A binder for this site had to cover exposed leucine, isoleucine and methionine side chains while accommodating the glutamines, lysines and acidic residues scattered among them. This largely helical surface belongs to a chemoreceptor zinc-binding domain-containing protein from Thiotrichales. All structures and binding outcomes described here were predicted by computation, not measured.

Target sequence: MPNKAFFLMRLNEHIQYLKKIEATLAGKEDFQGSSHYDCQLGQWLYGTGIQEVADLQNKQAQQIFNSLFEPHERFHLVTQQLLEKQSTLDKPSIQLAITEMHKLSQILSQQLLALDALAMAKEKNES

Starting 65-residue minibinder: MTSEEEIEALLALETREFWRRFSESFDRAMDEAEESGGDYSDEDVPELRSFASDWLETMRPLLQQ

Computed backbone of the complex, before any changes:
Amino acid sequence: MPNKAFFLMRLNEHIQYLKKIEATLAGKEDFQGSSHYDCQLGQWLYGTGIQEVADLQNKQAQQIFNSLFEPHERFHLVTQQLLEKQSTLDKPSIQLAITEMHKLSQILSQQLLALDALAMAKEKNES
Amino acid sequence: MTSEEEIEALLALETREFWRRFSESFDRAMDEAEESGGDYSDEDVPELRSFASDWLETMRPLLQQ
């Protein structure tokens, strides 16, 4: 059984990645980014995540887990474009990409919290 | 500034405030769990969940613009 904070830990992994992106865009860090496979959330999604979510024995949890992949990959595409092209894009294009980055981050956050709620409901029924 | 620019600015502000507050609350819960042997209390985790849900609901109207 995952611990009580399992999906909150996945959310924190995403938030830490995003904070590094923001600091780099502000010129305060030199984070190169990573592929959607190589970040901590991505390693979970493409690694043990499918089995850990399957262990919840909940079809809705499986559907939510499956819905994480596209916004997560797109989040990495948008953030990598920002890191690579910030100095050459015009200001409106940069702002649109930042807004897309934030929208994708909120989608991922909502989905991880939904998984957390389903995991919490299972634990209460079993205790 | 246009209404679109105002919405984008509010989205950025609320998102960054959420990241800051969630990270601080999560770090505090992790430090307390380490002091108590690595198990989160039934009170710490629900408060963190409620905080995260409240901020995401604040963001919902901004995401639909």

The binder's first helix laid Phe18, Trp19, Phe22 and Phe26 along the target from Leu8 to Glu22. Its second helix formed salt bridges from Asp42 to target Lys4 and from Arg49 to target Asp116, and set Ala52, Leu56, Met59 and Leu63 against the target between Lys103 and Leu113. Each mutant was built on and compared with the reference, meaning the best design so far.

With E8R, predicted affinity for the target held about steady. In the first helix, Glu8 had rested against target Thr99, whereas arginine only grazed target Gln95 and Leu96. Reversing the charge brought no firm contact, and the starting design remained the reference.

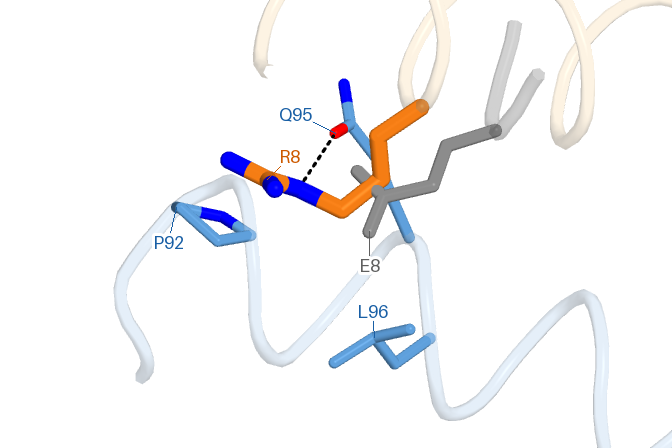
E8R near target Pro92, Gln95 and Leu96, with the old binder overlaid on the new pose (old side chain gray, new orange, target residues blue). The close-ups each come from a single predicted structure, whose polar contacts are dashed; some don't hold up in repeat predictions, and the text doesn't count them.

When the binder carried F22A and S53R, it was predicted to bind less strongly. Phe22 had covered target Leu11, Asn12 and Ile15, while Ser53 only brushed target Leu113. The mutant could not be placed reliably and was dropped. Losing the aromatic ring was a plausible cause, though neither swap was tested alone.

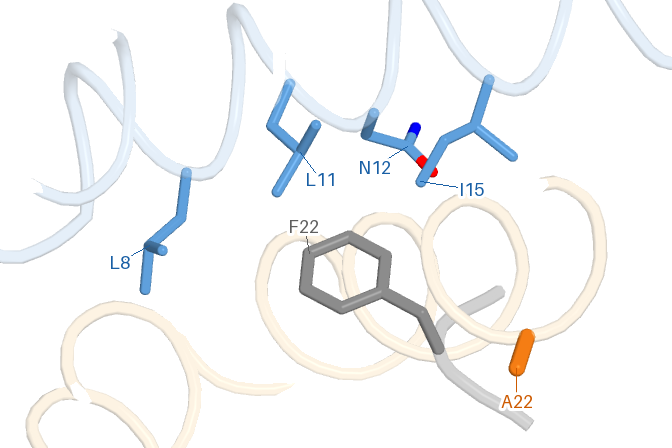
F22A overlaid on the earlier pose, beside target Leu8, Leu11, Asn12 and Ile15.

Modelled binding under A52T was improved. Ala52, in the second helix, had touched target Leu113, and threonine reached target Leu11 as well, probably filling spare room between the leucines. Binder Ser23 also gained a hydrogen bond to target Lys19, and Arg49 settled against target Leu113. This mutant became the reference.

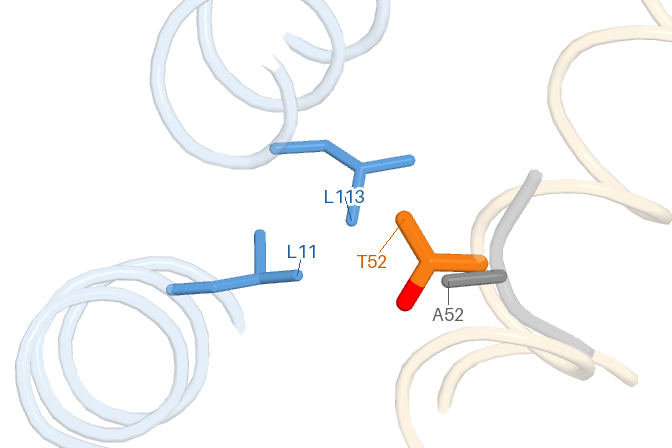
A52T with target Leu11 and Leu113.

Through E8I, the binder's computed affinity rose. Glu8 only skimmed target Gln95 and Thr99 in the reference, but isoleucine packed against Gln95. A branched hydrocarbon may have suited the glutamine's methylene groups better than glutamate or arginine had. The swap was kept, although binder Arg16 lost its salt bridge to target Glu22.

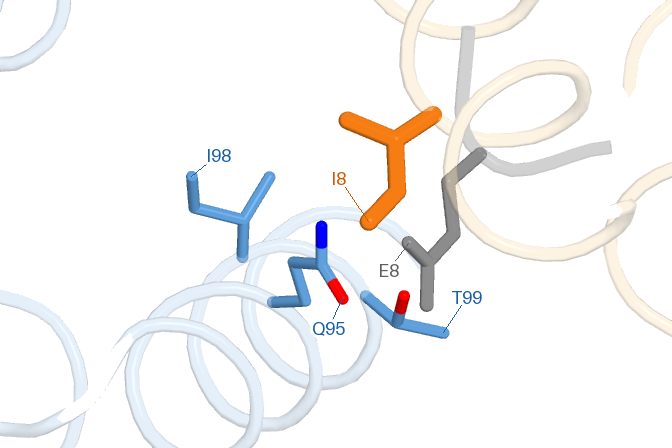
E8I with target Gln95, Ile98 and Thr99.

Given L56Q, the binder was expected to bind far less strongly. Leu56, in the second helix, had lain against target Gln106 and Gln110; glutamine met Gln110 and Leu113 in a shifted pose. Despite gains elsewhere, binder Ile8, Trp19 and Arg49 lost their packing on target Gln95, Lys19 and Leu113, respectively. Burying an amide without a hydrogen-bond partner may have been costly, and leucine stayed.

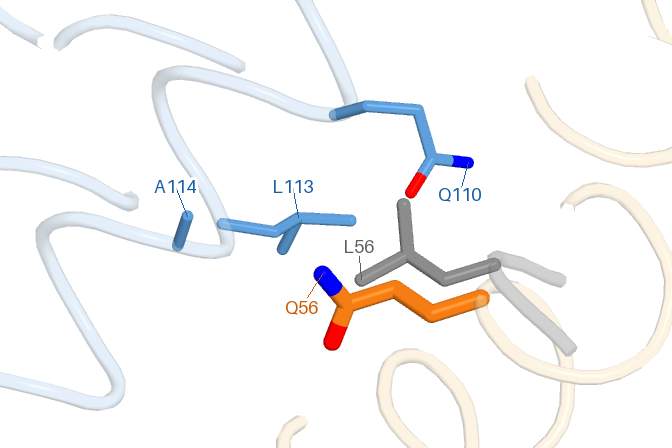
L56Q near target Gln110, Leu113 and Ala114, with the old binder overlaid on the new pose.

Predicted binding under L56F was severely impaired. Phenylalanine kept the position hydrophobic, but no dependable pose emerged, and the swap was discarded. The rigid ring may have fitted poorly where leucine had met target Gln106 and Gln110.

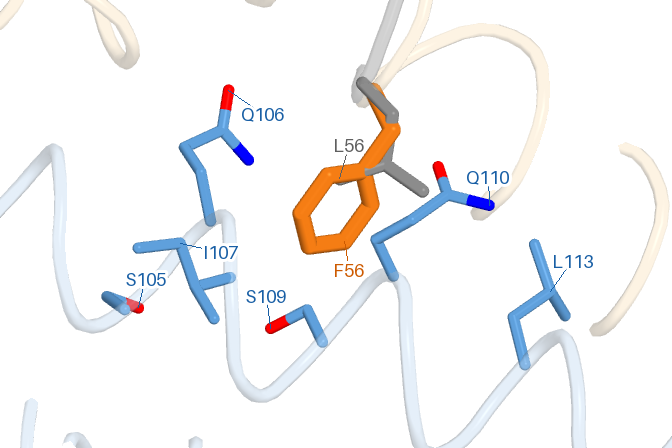
L56F overlaid on the earlier pose, among target Ser105, Gln106, Ile107, Ser109, Gln110 and Leu113.

With D42S, modelled affinity fell sharply. Asp42, early in the second helix, had paired with target Lys4, while the uncharged serine scarcely reached target Asp116. The binder shifted, gaining contacts around target Pro92, Gln95 and Leu96 but losing some with Ile15, Lys19 and His102. The salt bridge had probably helped position it, and aspartate was retained.

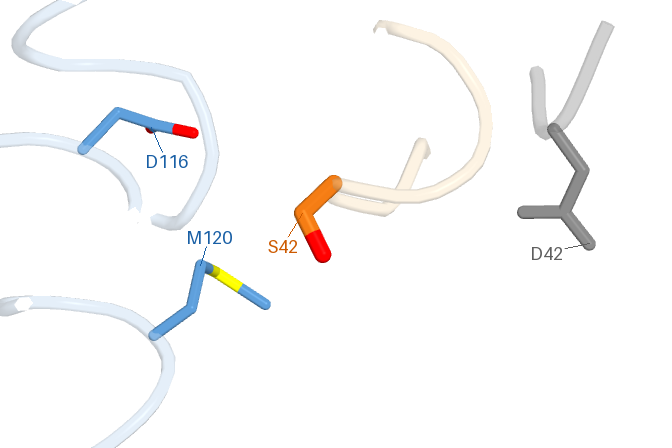
D42S near target Asp116 and Met120, with the old binder overlaid on the new pose.

Once edited by L56K, the binder was predicted to hold the target far more weakly. Leucine's packing on target Gln106 and Gln110 dwindled to a glancing touch on Gln110, and binder Ile8, Trp19 and Arg49 lost the same contacts as under L56Q. A flexible, charged chain apparently could not replace a compact hydrophobic one, so the reference stood.

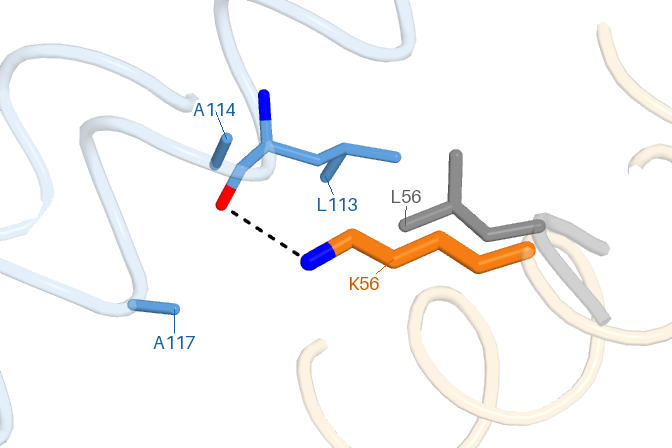
L56K near target Leu113, Ala114 and Ala117, with the old binder overlaid on the new pose.

Computed binding under Y40H and R49F together was greatly weakened. Tyr40, in the binder's loop, had leaned on target Ala5. Arg49 had hydrogen-bonded to the target backbone at Lys4, paired with Asp116 and packed against Leu8, Leu113 and Met120. Phenylalanine could supply neither polar interaction, but with two swaps and no reliable pose, the cause remained uncertain. Neither was kept.

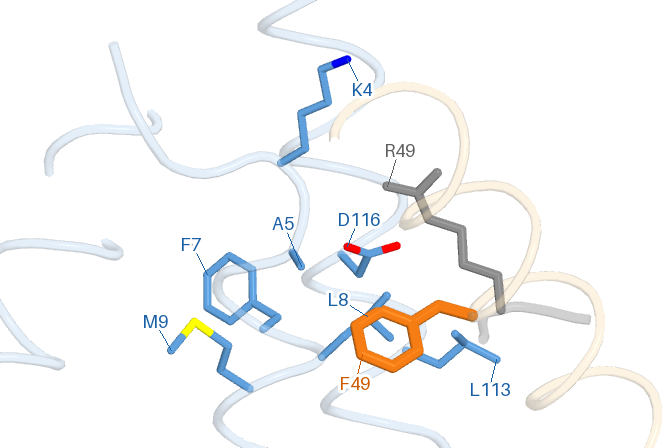
R49F overlaid on the earlier pose, near target residues including Lys4, Leu8, Leu113 and Asp116.

When S50A was combined with L56F, predicted affinity dropped steeply. Binder position 50 made no lasting target contact as either serine or alanine. Phe56 could be placed this time, against target Ser109, Gln110 and Leu113 but away from Gln106, and binder Phe18 and Trp19 lost their respective contacts with target Ile15 and Lys19. Since L56F alone had also fared badly, it was the likelier cause. Both swaps were dropped.

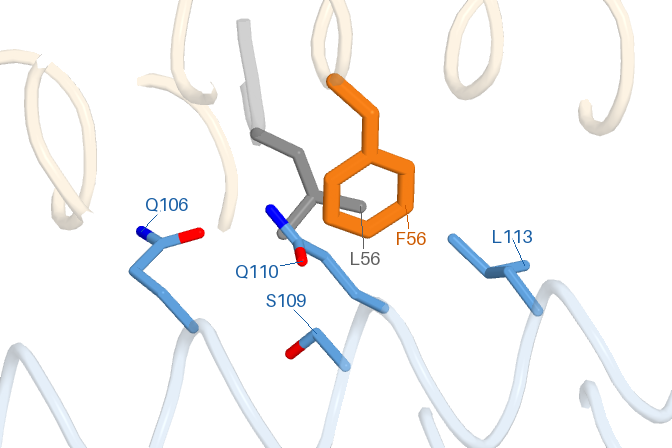
L56F with target Gln106, Ser109, Gln110 and Leu113.

With R49N alone, the binder was expected to bind much less tightly. No trustworthy pose was found, and arginine stayed. Asparagine is polar but short and neutral, so it presumably could not span the gap from the target's Lys4 backbone to Asp116 or cover the nearby leucines.

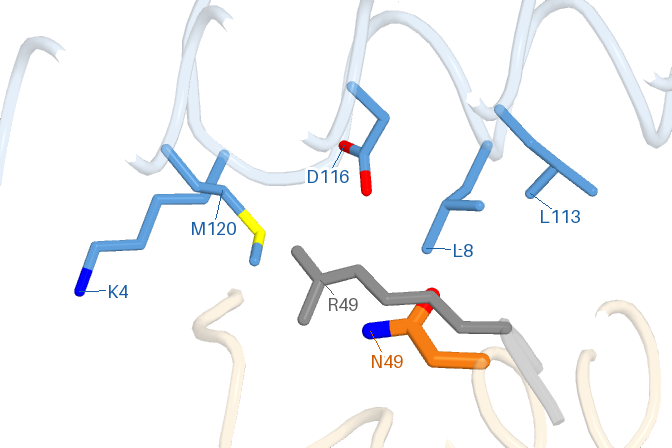
R49N with target Lys4, Leu8, Leu113, Asp116 and Met120.

Under L63F, modelled binding was impaired. Near the binder's C terminus, both side chains lay against target His102, Lys103 and Gln106. Some contacts appeared elsewhere, while others vanished, including binder Thr52 with target Leu11 and Arg49 with target Leu113. The larger ring may have disturbed the seating of the second helix, and it was not adopted.

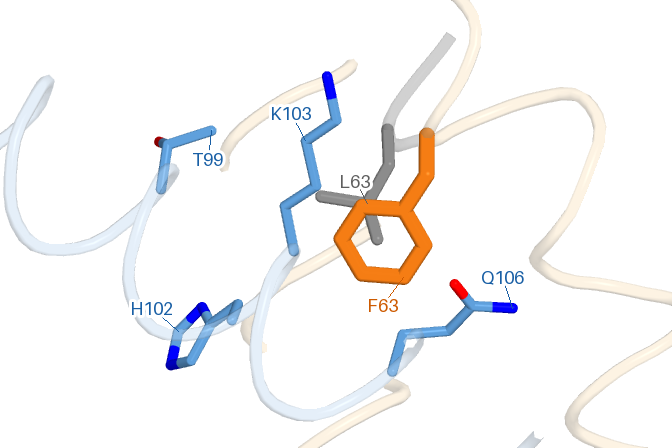
L63F with target Thr99, His102, Lys103 and Gln106.

Through F22A and R49K, computed affinity fell a long way. The mutant gave no credible pose and was set aside. Alanine removed the ring that had covered target Leu11, Asn12 and Ile15. Lysine kept a positive charge to offer target Asp116, but lacked arginine's forked hydrogen-bonding group. Either swap could have been responsible.

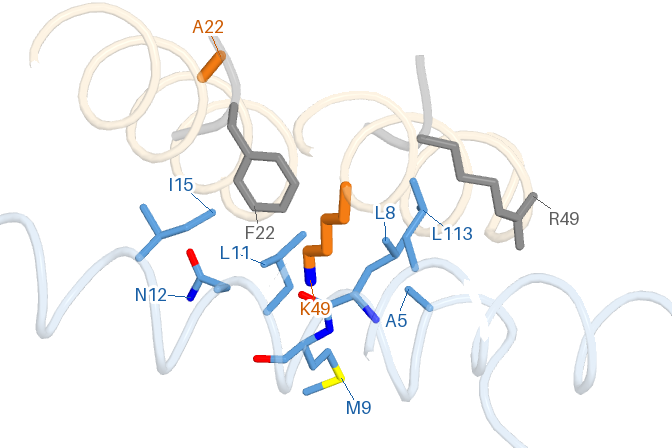
R49K and F22A overlaid on the earlier pose, near target residues including Leu8, Leu11, Asn12, Ile15 and Leu113.

Carrying W19F and Q64A, the binder was predicted to bind more strongly. Phe19 kept tryptophan's contacts with target Ile15, Leu18, Lys19 and Glu22, while position 64 had no stable target contact before or after. Binder Trp55 now reached target Ile15 and Leu18, and Tyr40 gained a backbone hydrogen bond to target Lys4. The smaller ring may have made room for Trp55, though the effects of the swaps were not separated. Both entered the reference.

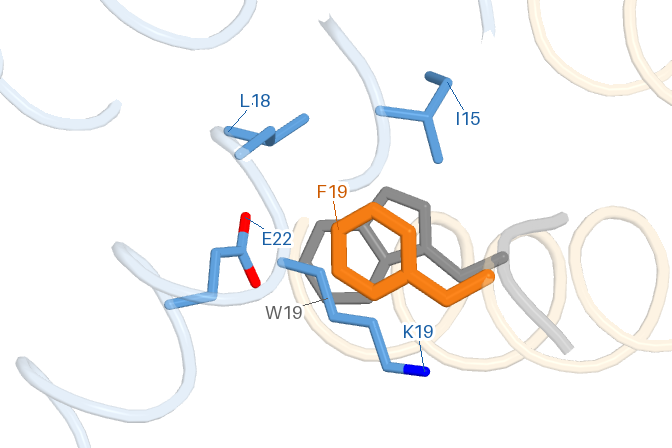
W19F with target Ile15, Leu18, Lys19 and Glu22.

On this new reference, predicted binding under L63F was heavily impaired. The ring again kept leucine's contacts with target His102, Lys103 and Gln106, so these did not explain the result. Alongside gains elsewhere, binder Glu5 lost a salt bridge to target Lys91 and Ile8 left target Ile98, suggesting that the start of the first helix had loosened. Leucine was retained.

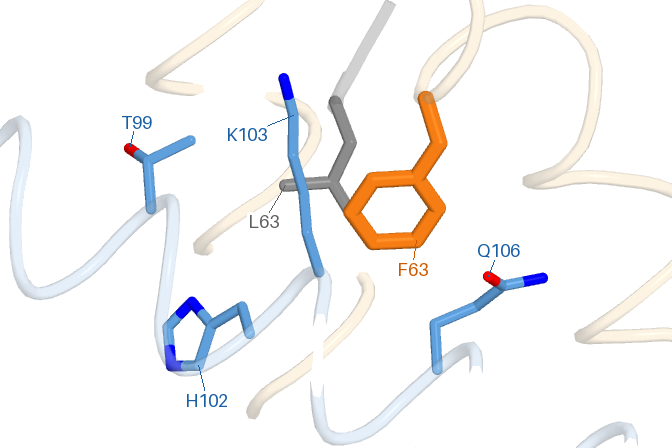
L63F beside target Thr99, His102, Lys103 and Gln106.

With M30F and L63F together, modelled affinity fell sharply. In the first helix, Phe30 packed against target Met9, which methionine had only brushed. Phe63 met target Lys103 and Gln106 but not His102, and binder Glu5 and Ile8 lost the same contacts as with L63F alone. That resemblance pointed to L63F and left the value of M30F unresolved. Neither was carried forward.

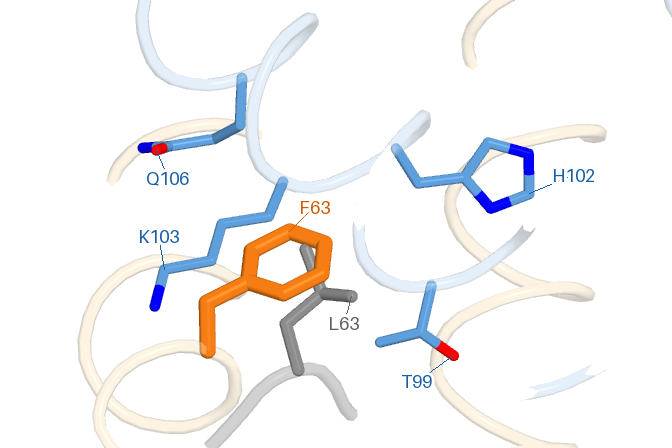
L63F in the double mutant, with target Thr99, His102, Lys103 and Gln106.

The best design overall carried E8I, W19F, A52T and Q64A. It was predicted to bind far better than the starting design, and its interface was modelled with confidence.

Final sequence: MTSEEEIIALLALETREFFRRFSESFDRAMDEAEESGGDYSDEDVPELRSFTSDWLETMRPLLAQ

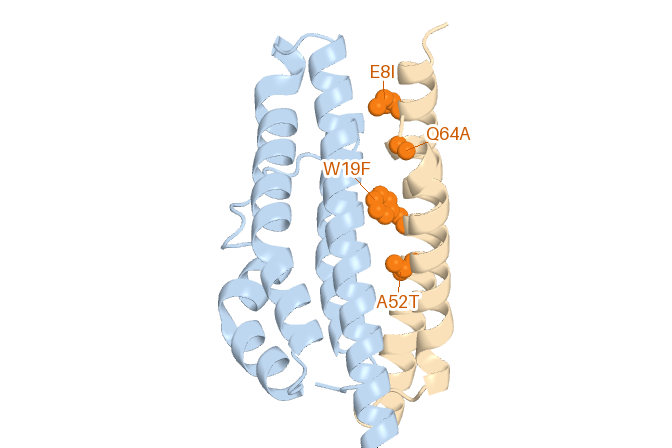
The final complex, with the target pale blue, the binder pale orange and side chains that differ from the start shown as orange spheres.

The predictions favored a binder with an aromatic first helix, where Phe18, Phe19, Phe22 and Phe26 covered the target from Met9 to Glu22, joined by Trp55 from the second helix. Modest branched side chains suited two other spots: isoleucine at 8 against target Gln95 and Ile98, and threonine at 52 between target Leu11 and Leu113. Arginine was favored at 49, linking the target's Lys4 backbone to Asp116. Aspartate was preferred to serine at 42, although its salt bridge was not among the final contacts.

Leucine was the best residue tried at binder positions 56 and 63, even though both faced polar target residues around Gln106. The predictions argued against glutamine, lysine or phenylalanine at 56, phenylalanine at 63, and short neutral replacements for Asp42 or Arg49. Less certainly, since it was tried only alongside other swaps, they also argued against trimming Phe22 to alanine.